Biochemist: Which surface of the bacterial protein NrdH-redoxin does this antibody Fv cover? Numbering runs sequentially along each chain.

Target: MIKAADTQITMYGTNWCPDCIRAKVIMRRLNVAYIEIDVDQDRSGYEIVVKHNGGKRVVPTIFFPDGSVLVEPSNKALTEKLFELGLVKGS

Starting design: VH: DVKLQESGGGLVQPGGSLKLSCAASGFTIDDAYMSWVRQTPEKRLEWVAYISEGTDKKYYPDTVKGRFTISRDNAKNTLYLQMNSLKEDTAMYYCARPGTSPDKGYGMDVWGAGTTVTVSS VL: DIQMTQSPSSLSASLGGKVTITCKASQDIYKILAWYQHKPGKGPRLLIHYASSRPPGIPSRFSGSGSGRDYSFSISNLEPEDIATYYCLQPSNYLTFGGGTKLEIK

Structural biologist: The heavy chain covers the target's Asn15 to Asp19 stretch and reaches Arg57, Val59 and Glu72. The light chain lies along the helix bearing Ile21, Arg22, Val25, Arg28 and Arg29. I label antibody residues heavy or light; unlabelled ones belong to the target. All structures and binding effects here are computed predictions, not experimental findings.

Biochemist: What happens with light Gln27→Val + light Tyr30→Val?

Structural biologist: Light Gln27 grazes Arg29, and light Tyr30 rests on Val25 and Arg28. The mutant ranks lower than the starting design, which remains the incumbent. Light Val30 keeps Val25 but loses Arg28, and light Tyr94 leaves Arg22, although the light Asp28 backbone gains a hydrogen bond to Arg29. Reduced packing may be the cost.

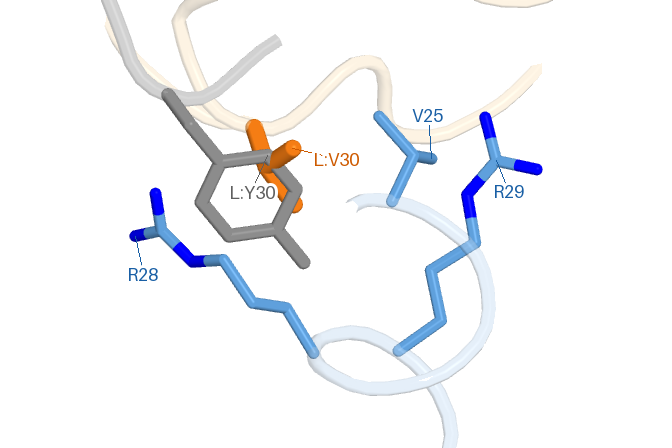
Light Tyr30→Val near Val25, Arg28 and Arg29, with the old side chain gray, the new one orange and target residues blue. In every panel, a dashed line is a polar contact in that particular model; the description keeps to bonds found in a majority of the models.

Biochemist: And light Tyr30→Phe + light Asn93→Leu?

Structural biologist: The tyrosine covers Val25 and Arg28, while the asparagine hydrogen-bonds to Asn75. Predicted affinity falls. Light Phe30 adds contact with Arg29, but light Leu93 trades the hydrogen bond for contact with Val25, and heavy Thr55 stops packing against Glu72. Those losses may outweigh the additions.

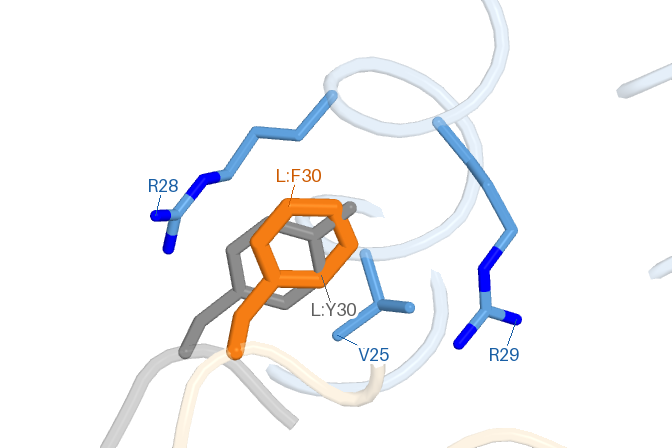
Light Tyr30→Phe beside target Val25, Arg28 and Arg29.

Biochemist: What about light Ile32→Tyr?

Structural biologist: The isoleucine sits against Ile21. This substitution brings a large predicted gain, and the mutant becomes the incumbent. Light Tyr32 spans both Ile21 and Val25, suggesting that a broad ring covers this hydrophobic side of the helix better. The gain comes even though heavy Tyr33 loses its contacts with Asp19.

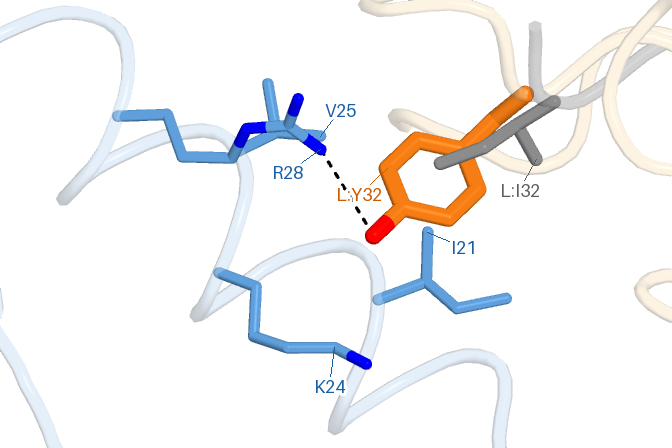
Light Ile32→Tyr with target Ile21, Lys24, Val25 and Arg28.

Biochemist: How does light Ser92→His fare?

Structural biologist: The serine lightly brushes Ile21, Arg22 and Val25. The mutant ranks far lower. It has no reliably modelled binding arrangement, so crowding by the larger ring is only a guess.

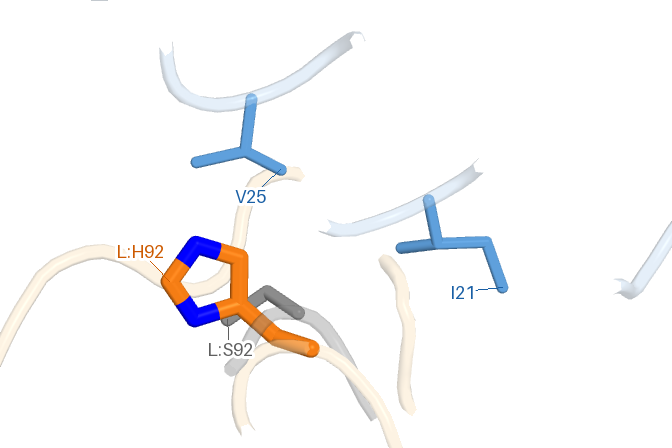
Light Ser92→His near target Ile21 and Val25.

Biochemist: What of heavy Ser52→Arg + light Tyr30→Ala?

Structural biologist: Heavy Ser52 only skims Asp19 and Glu72; light Tyr30 now lies across Val25, Arg28 and Arg29. The pair is predicted to be strongly deleterious. Heavy Arg52 forms salt bridges to both acids and a hydrogen bond to the Val59 backbone, yet light Ala30 retains only Arg28. Heavy Thr55 also leaves Val58, and heavy Tyr59 leaves Asp19. The new bridges apparently cannot repay the lost packing, though neither substitution is isolated.

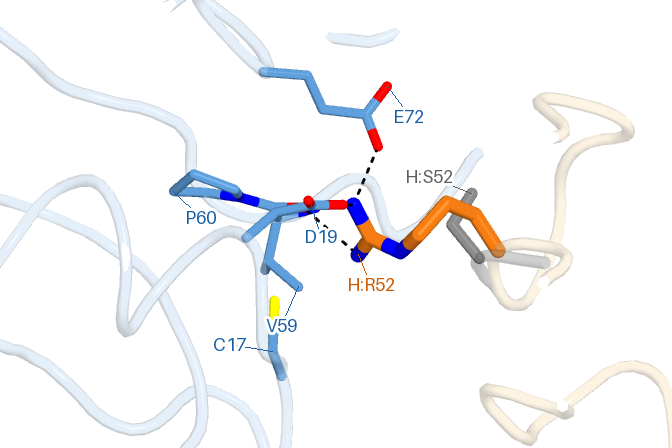
Heavy Ser52→Arg among target Cys17, Asp19, Val59, Pro60 and Glu72.

Biochemist: And heavy Tyr33→Val + light Tyr94→Trp?

Structural biologist: Heavy Tyr33 contacts Cys17 and Pro18 and hydrogen-bonds to the Val59 backbone; light Tyr94 leans on Arg22. The change is predicted to be neutral, so the incumbent stays. Heavy Val33 keeps only Pro18, and light Trp94 keeps Arg22. Compensation may come from heavy Pro98 meeting Pro18 and the heavy Gly54 backbone bonding to Glu72.

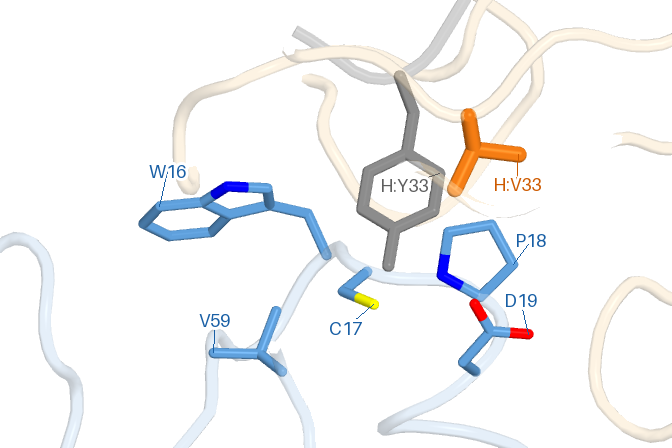
Heavy Tyr33→Val with target Trp16, Cys17, Pro18, Asp19 and Val59.

Biochemist: What does heavy Gly54→Tyr + heavy Thr100→Asn do?

Structural biologist: The glycine scarcely reaches Lys56 and Arg57, and the threonine grazes Asn15. The modelled interface improves, and both substitutions carry forward. Heavy Tyr54 lies against Lys56 and Arg57, heavy Asn100 brushes Trp16, and heavy Tyr33 regains Asp19. Aromatic rings suit long, positively charged side chains, a plausible explanation, but the credit belongs to the pair.

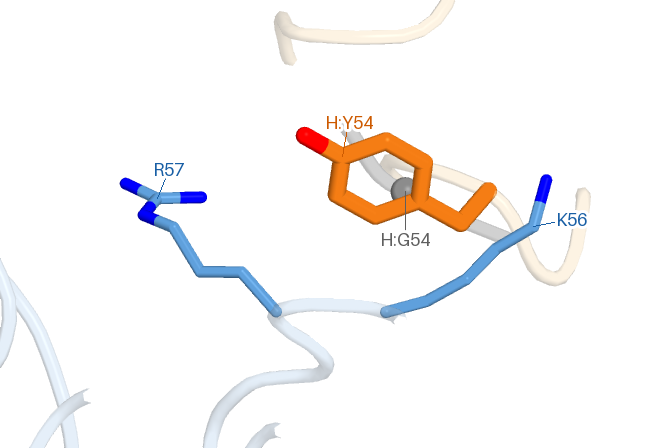
Heavy Gly54→Tyr beside target Lys56 and Arg57.

Biochemist: And light Pro91→Val?

Structural biologist: The proline has marginal contact with Pro18 and Ile21. Predicted affinity is essentially unchanged, and proline stays. Light Val91 merely grazes Ile21, so neither side chain seems to contribute much.

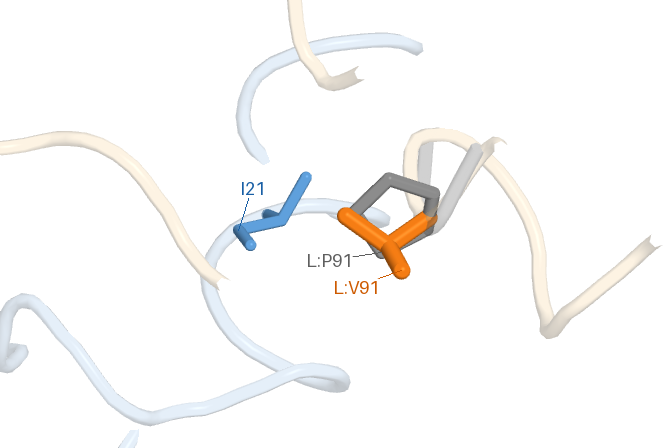
Light Pro91→Val near target Ile21.

Biochemist: How about heavy Tyr54→Arg + light Tyr30→Ser?

Structural biologist: The heavy tyrosine covers Lys56 and Arg57, the light one Val25 and Arg28. There is a large predicted loss. Heavy Arg54 still touches Arg57 but brings like charges together, and light Ser30 hardly reaches Arg28. Repulsion and lost helix coverage could both matter, despite new contact between heavy Pro102 and Trp16.

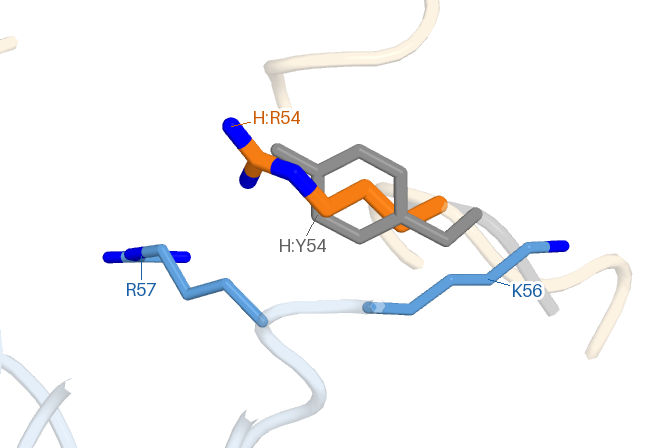
Heavy Tyr54→Arg with target Lys56 and Arg57.

Biochemist: What happens with heavy Asn100→Lys + light Tyr30→Phe?

Structural biologist: The asparagine skims Trp16, and the tyrosine rests on Val25 and Arg28. Predicted affinity rises, making this the incumbent. Heavy Lys100 packs against Trp16, plausibly because a long cationic side chain suits an indole ring. Light Phe30 adds Arg29, which light Gln27 now contacts and hydrogen-bonds to. The same phenylalanine ranks lower alongside light Leu93, so its partner substitution or the background evidently matters.

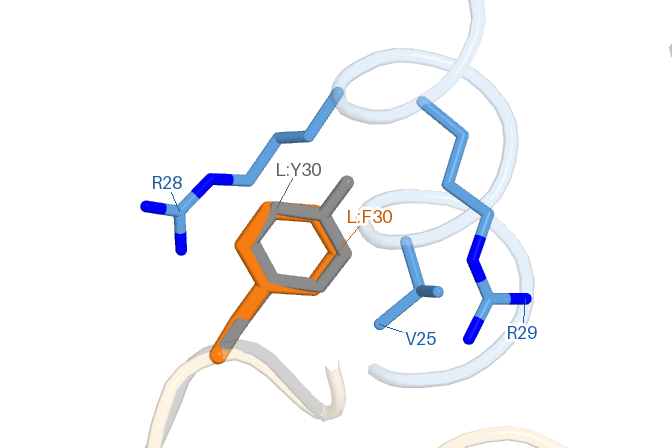
Light Tyr30→Phe with target Val25, Arg28 and Arg29.

Biochemist: And heavy Lys57→Arg + heavy Pro102→Asn?

Structural biologist: Heavy Lys57 touches Glu72 and hydrogen-bonds to its backbone. Heavy Pro102 rests on Gln41 and bonds through its own backbone to Asn15. The mutant ranks about level and is not kept. Heavy Arg57 retains only the packing, while heavy Asn102 hydrogen-bonds to Gln41, apparently an even exchange overall.

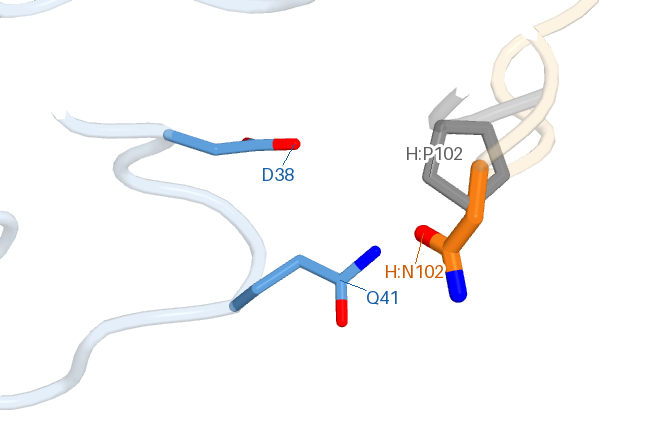
Heavy Pro102→Asn near target Asp38 and Gln41.

Biochemist: What about light Ser92→Asp?

Structural biologist: The serine now sits against Val25. The modelled interface deteriorates sharply. Light Asp92 forms a salt bridge to Arg29 but gives up Val25, and heavy Tyr33 and heavy Tyr59 lose Asp19. Together with the histidine result, this suggests a site that tolerates little beyond a small, uncharged residue.

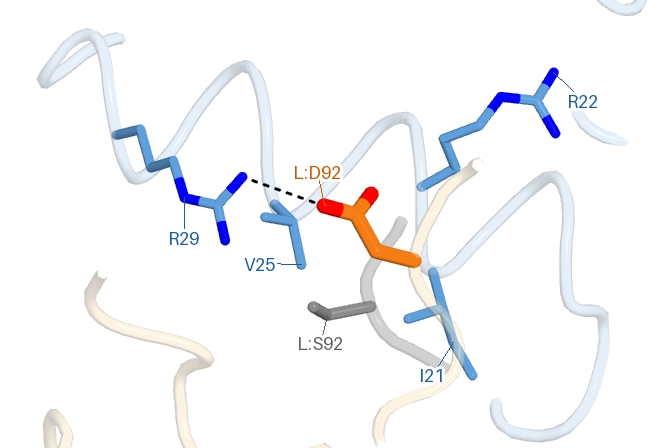
Light Ser92→Asp among target Ile21, Arg22, Val25 and Arg29.

Biochemist: How does heavy Lys100→Ser + light Phe30→Tyr compare?

Structural biologist: The lysine lies on Trp16, the phenylalanine on Val25, Arg28 and Arg29. This pair is predicted to be deleterious. Heavy Ser100 makes no lasting target contact, and light Tyr30, light Gln27 and light Asp28 all lose Arg29. Either the shorter heavy side chain or the added hydroxyl could be responsible.

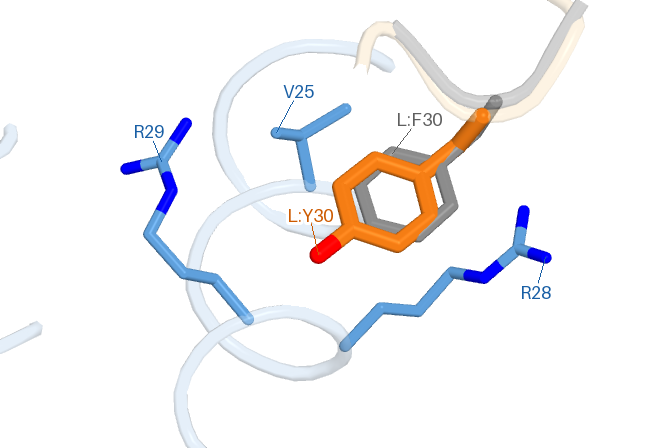
Light Phe30→Tyr beside target Val25, Arg28 and Arg29.

Biochemist: And heavy Tyr59→Glu + heavy Tyr106→Phe?

Structural biologist: Heavy Tyr59 touches Asp19; heavy Tyr106 covers Trp16 and Pro18. Predicted affinity holds roughly steady, and the incumbent stands. Heavy Phe106 keeps both contacts, so that hydroxyl looks dispensable. Heavy Glu59 has no stable target partner, and heavy Lys57 approaches the like-charged Arg22; the contacts do not explain why this costs so little.

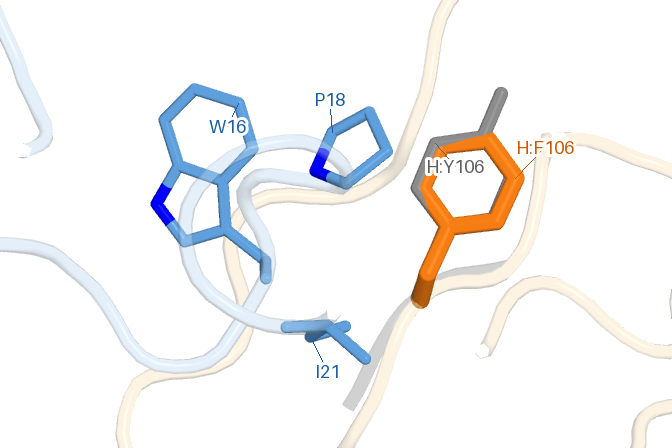
Heavy Tyr106→Phe with target Trp16, Pro18 and Ile21.

Biochemist: What does heavy Pro102→Ile do?

Structural biologist: The proline has its Gln41 contact and backbone bond to Asn15. The substitution is predicted to be neutral and is not carried forward. Heavy Ile102 only brushes Trp16, suggesting, as asparagine does, that this position is tolerant.

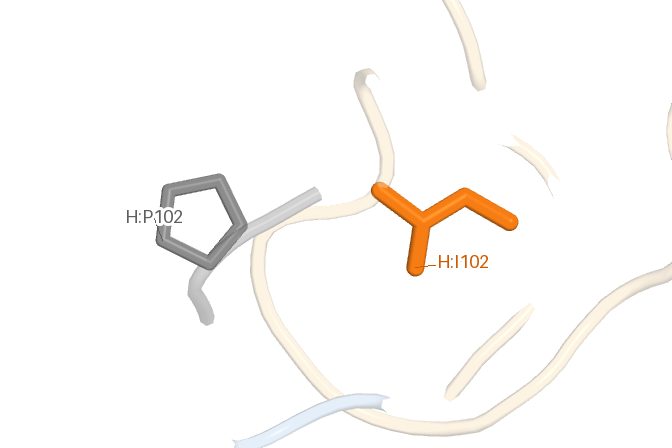
Heavy Pro102→Ile, with the old binder overlaid on the new pose and no target residue close enough to draw.

Biochemist: Which design ranks highest overall?

Structural biologist: The incumbent, with heavy Gly54→Tyr + heavy Thr100→Lys + light Tyr30→Phe + light Ile32→Tyr. It ranks far higher than the start, and its interface is confidently modelled.

Final design: VH: DVKLQESGGGLVQPGGSLKLSCAASGFTIDDAYMSWVRQTPEKRLEWVAYISEYTDKKYYPDTVKGRFTISRDNAKNTLYLQMNSLKEDTAMYYCARPGKSPDKGYGMDVWGAGTTVTVSS VL: DIQMTQSPSSLSASLGGKVTITCKASQDIFKYLAWYQHKPGKGPRLLIHYASSRPPGIPSRFSGSGSGRDYSFSISNLEPEDIATYYCLQPSNYLTFGGGTKLEIK

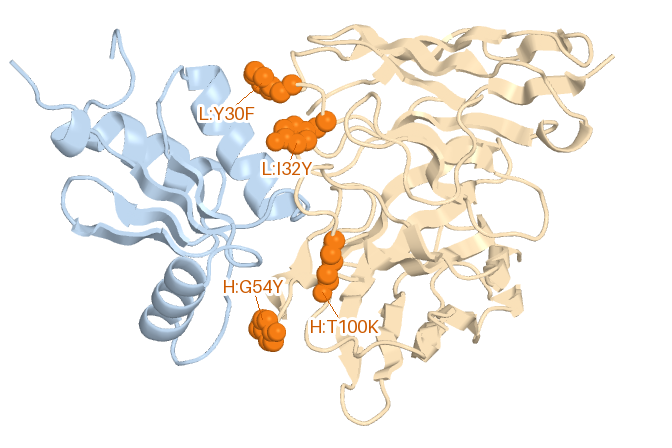
The whole final complex, with the target pale blue, the binder pale orange and side chains that differ from the start as orange spheres.

Biochemist: So what does this target want from a binder?

Structural biologist: The predictions favor aromatic coverage of the helix. The clearest case is light Tyr32, which covers Ile21 and Val25 and, in the final model, hydrogen-bonds to Lys24. With support only from paired substitutions, they also favor light Phe30 across Val25, Arg28 and Arg29, heavy Tyr54 against Arg57, and the long heavy Lys100 on Trp16.

Around these, heavy Tyr33 and heavy Tyr50 cover Pro18 and hydrogen-bond to Asp19, and a ring at heavy 106 meets Trp16 and Pro18. Heavy Glu53 pairs with Arg57, heavy Ser52 and heavy Thr55 bond to Glu72, and light Asn93 bonds to Asn75. Light 91 and heavy 102 appear more forgiving.

The predictions argue against bulk or charge at light 92 and, less directly, against small residues at light 30 or positive charge at heavy 54. They also discourage trading packing for salt bridges: both mutants that do so rank far lower.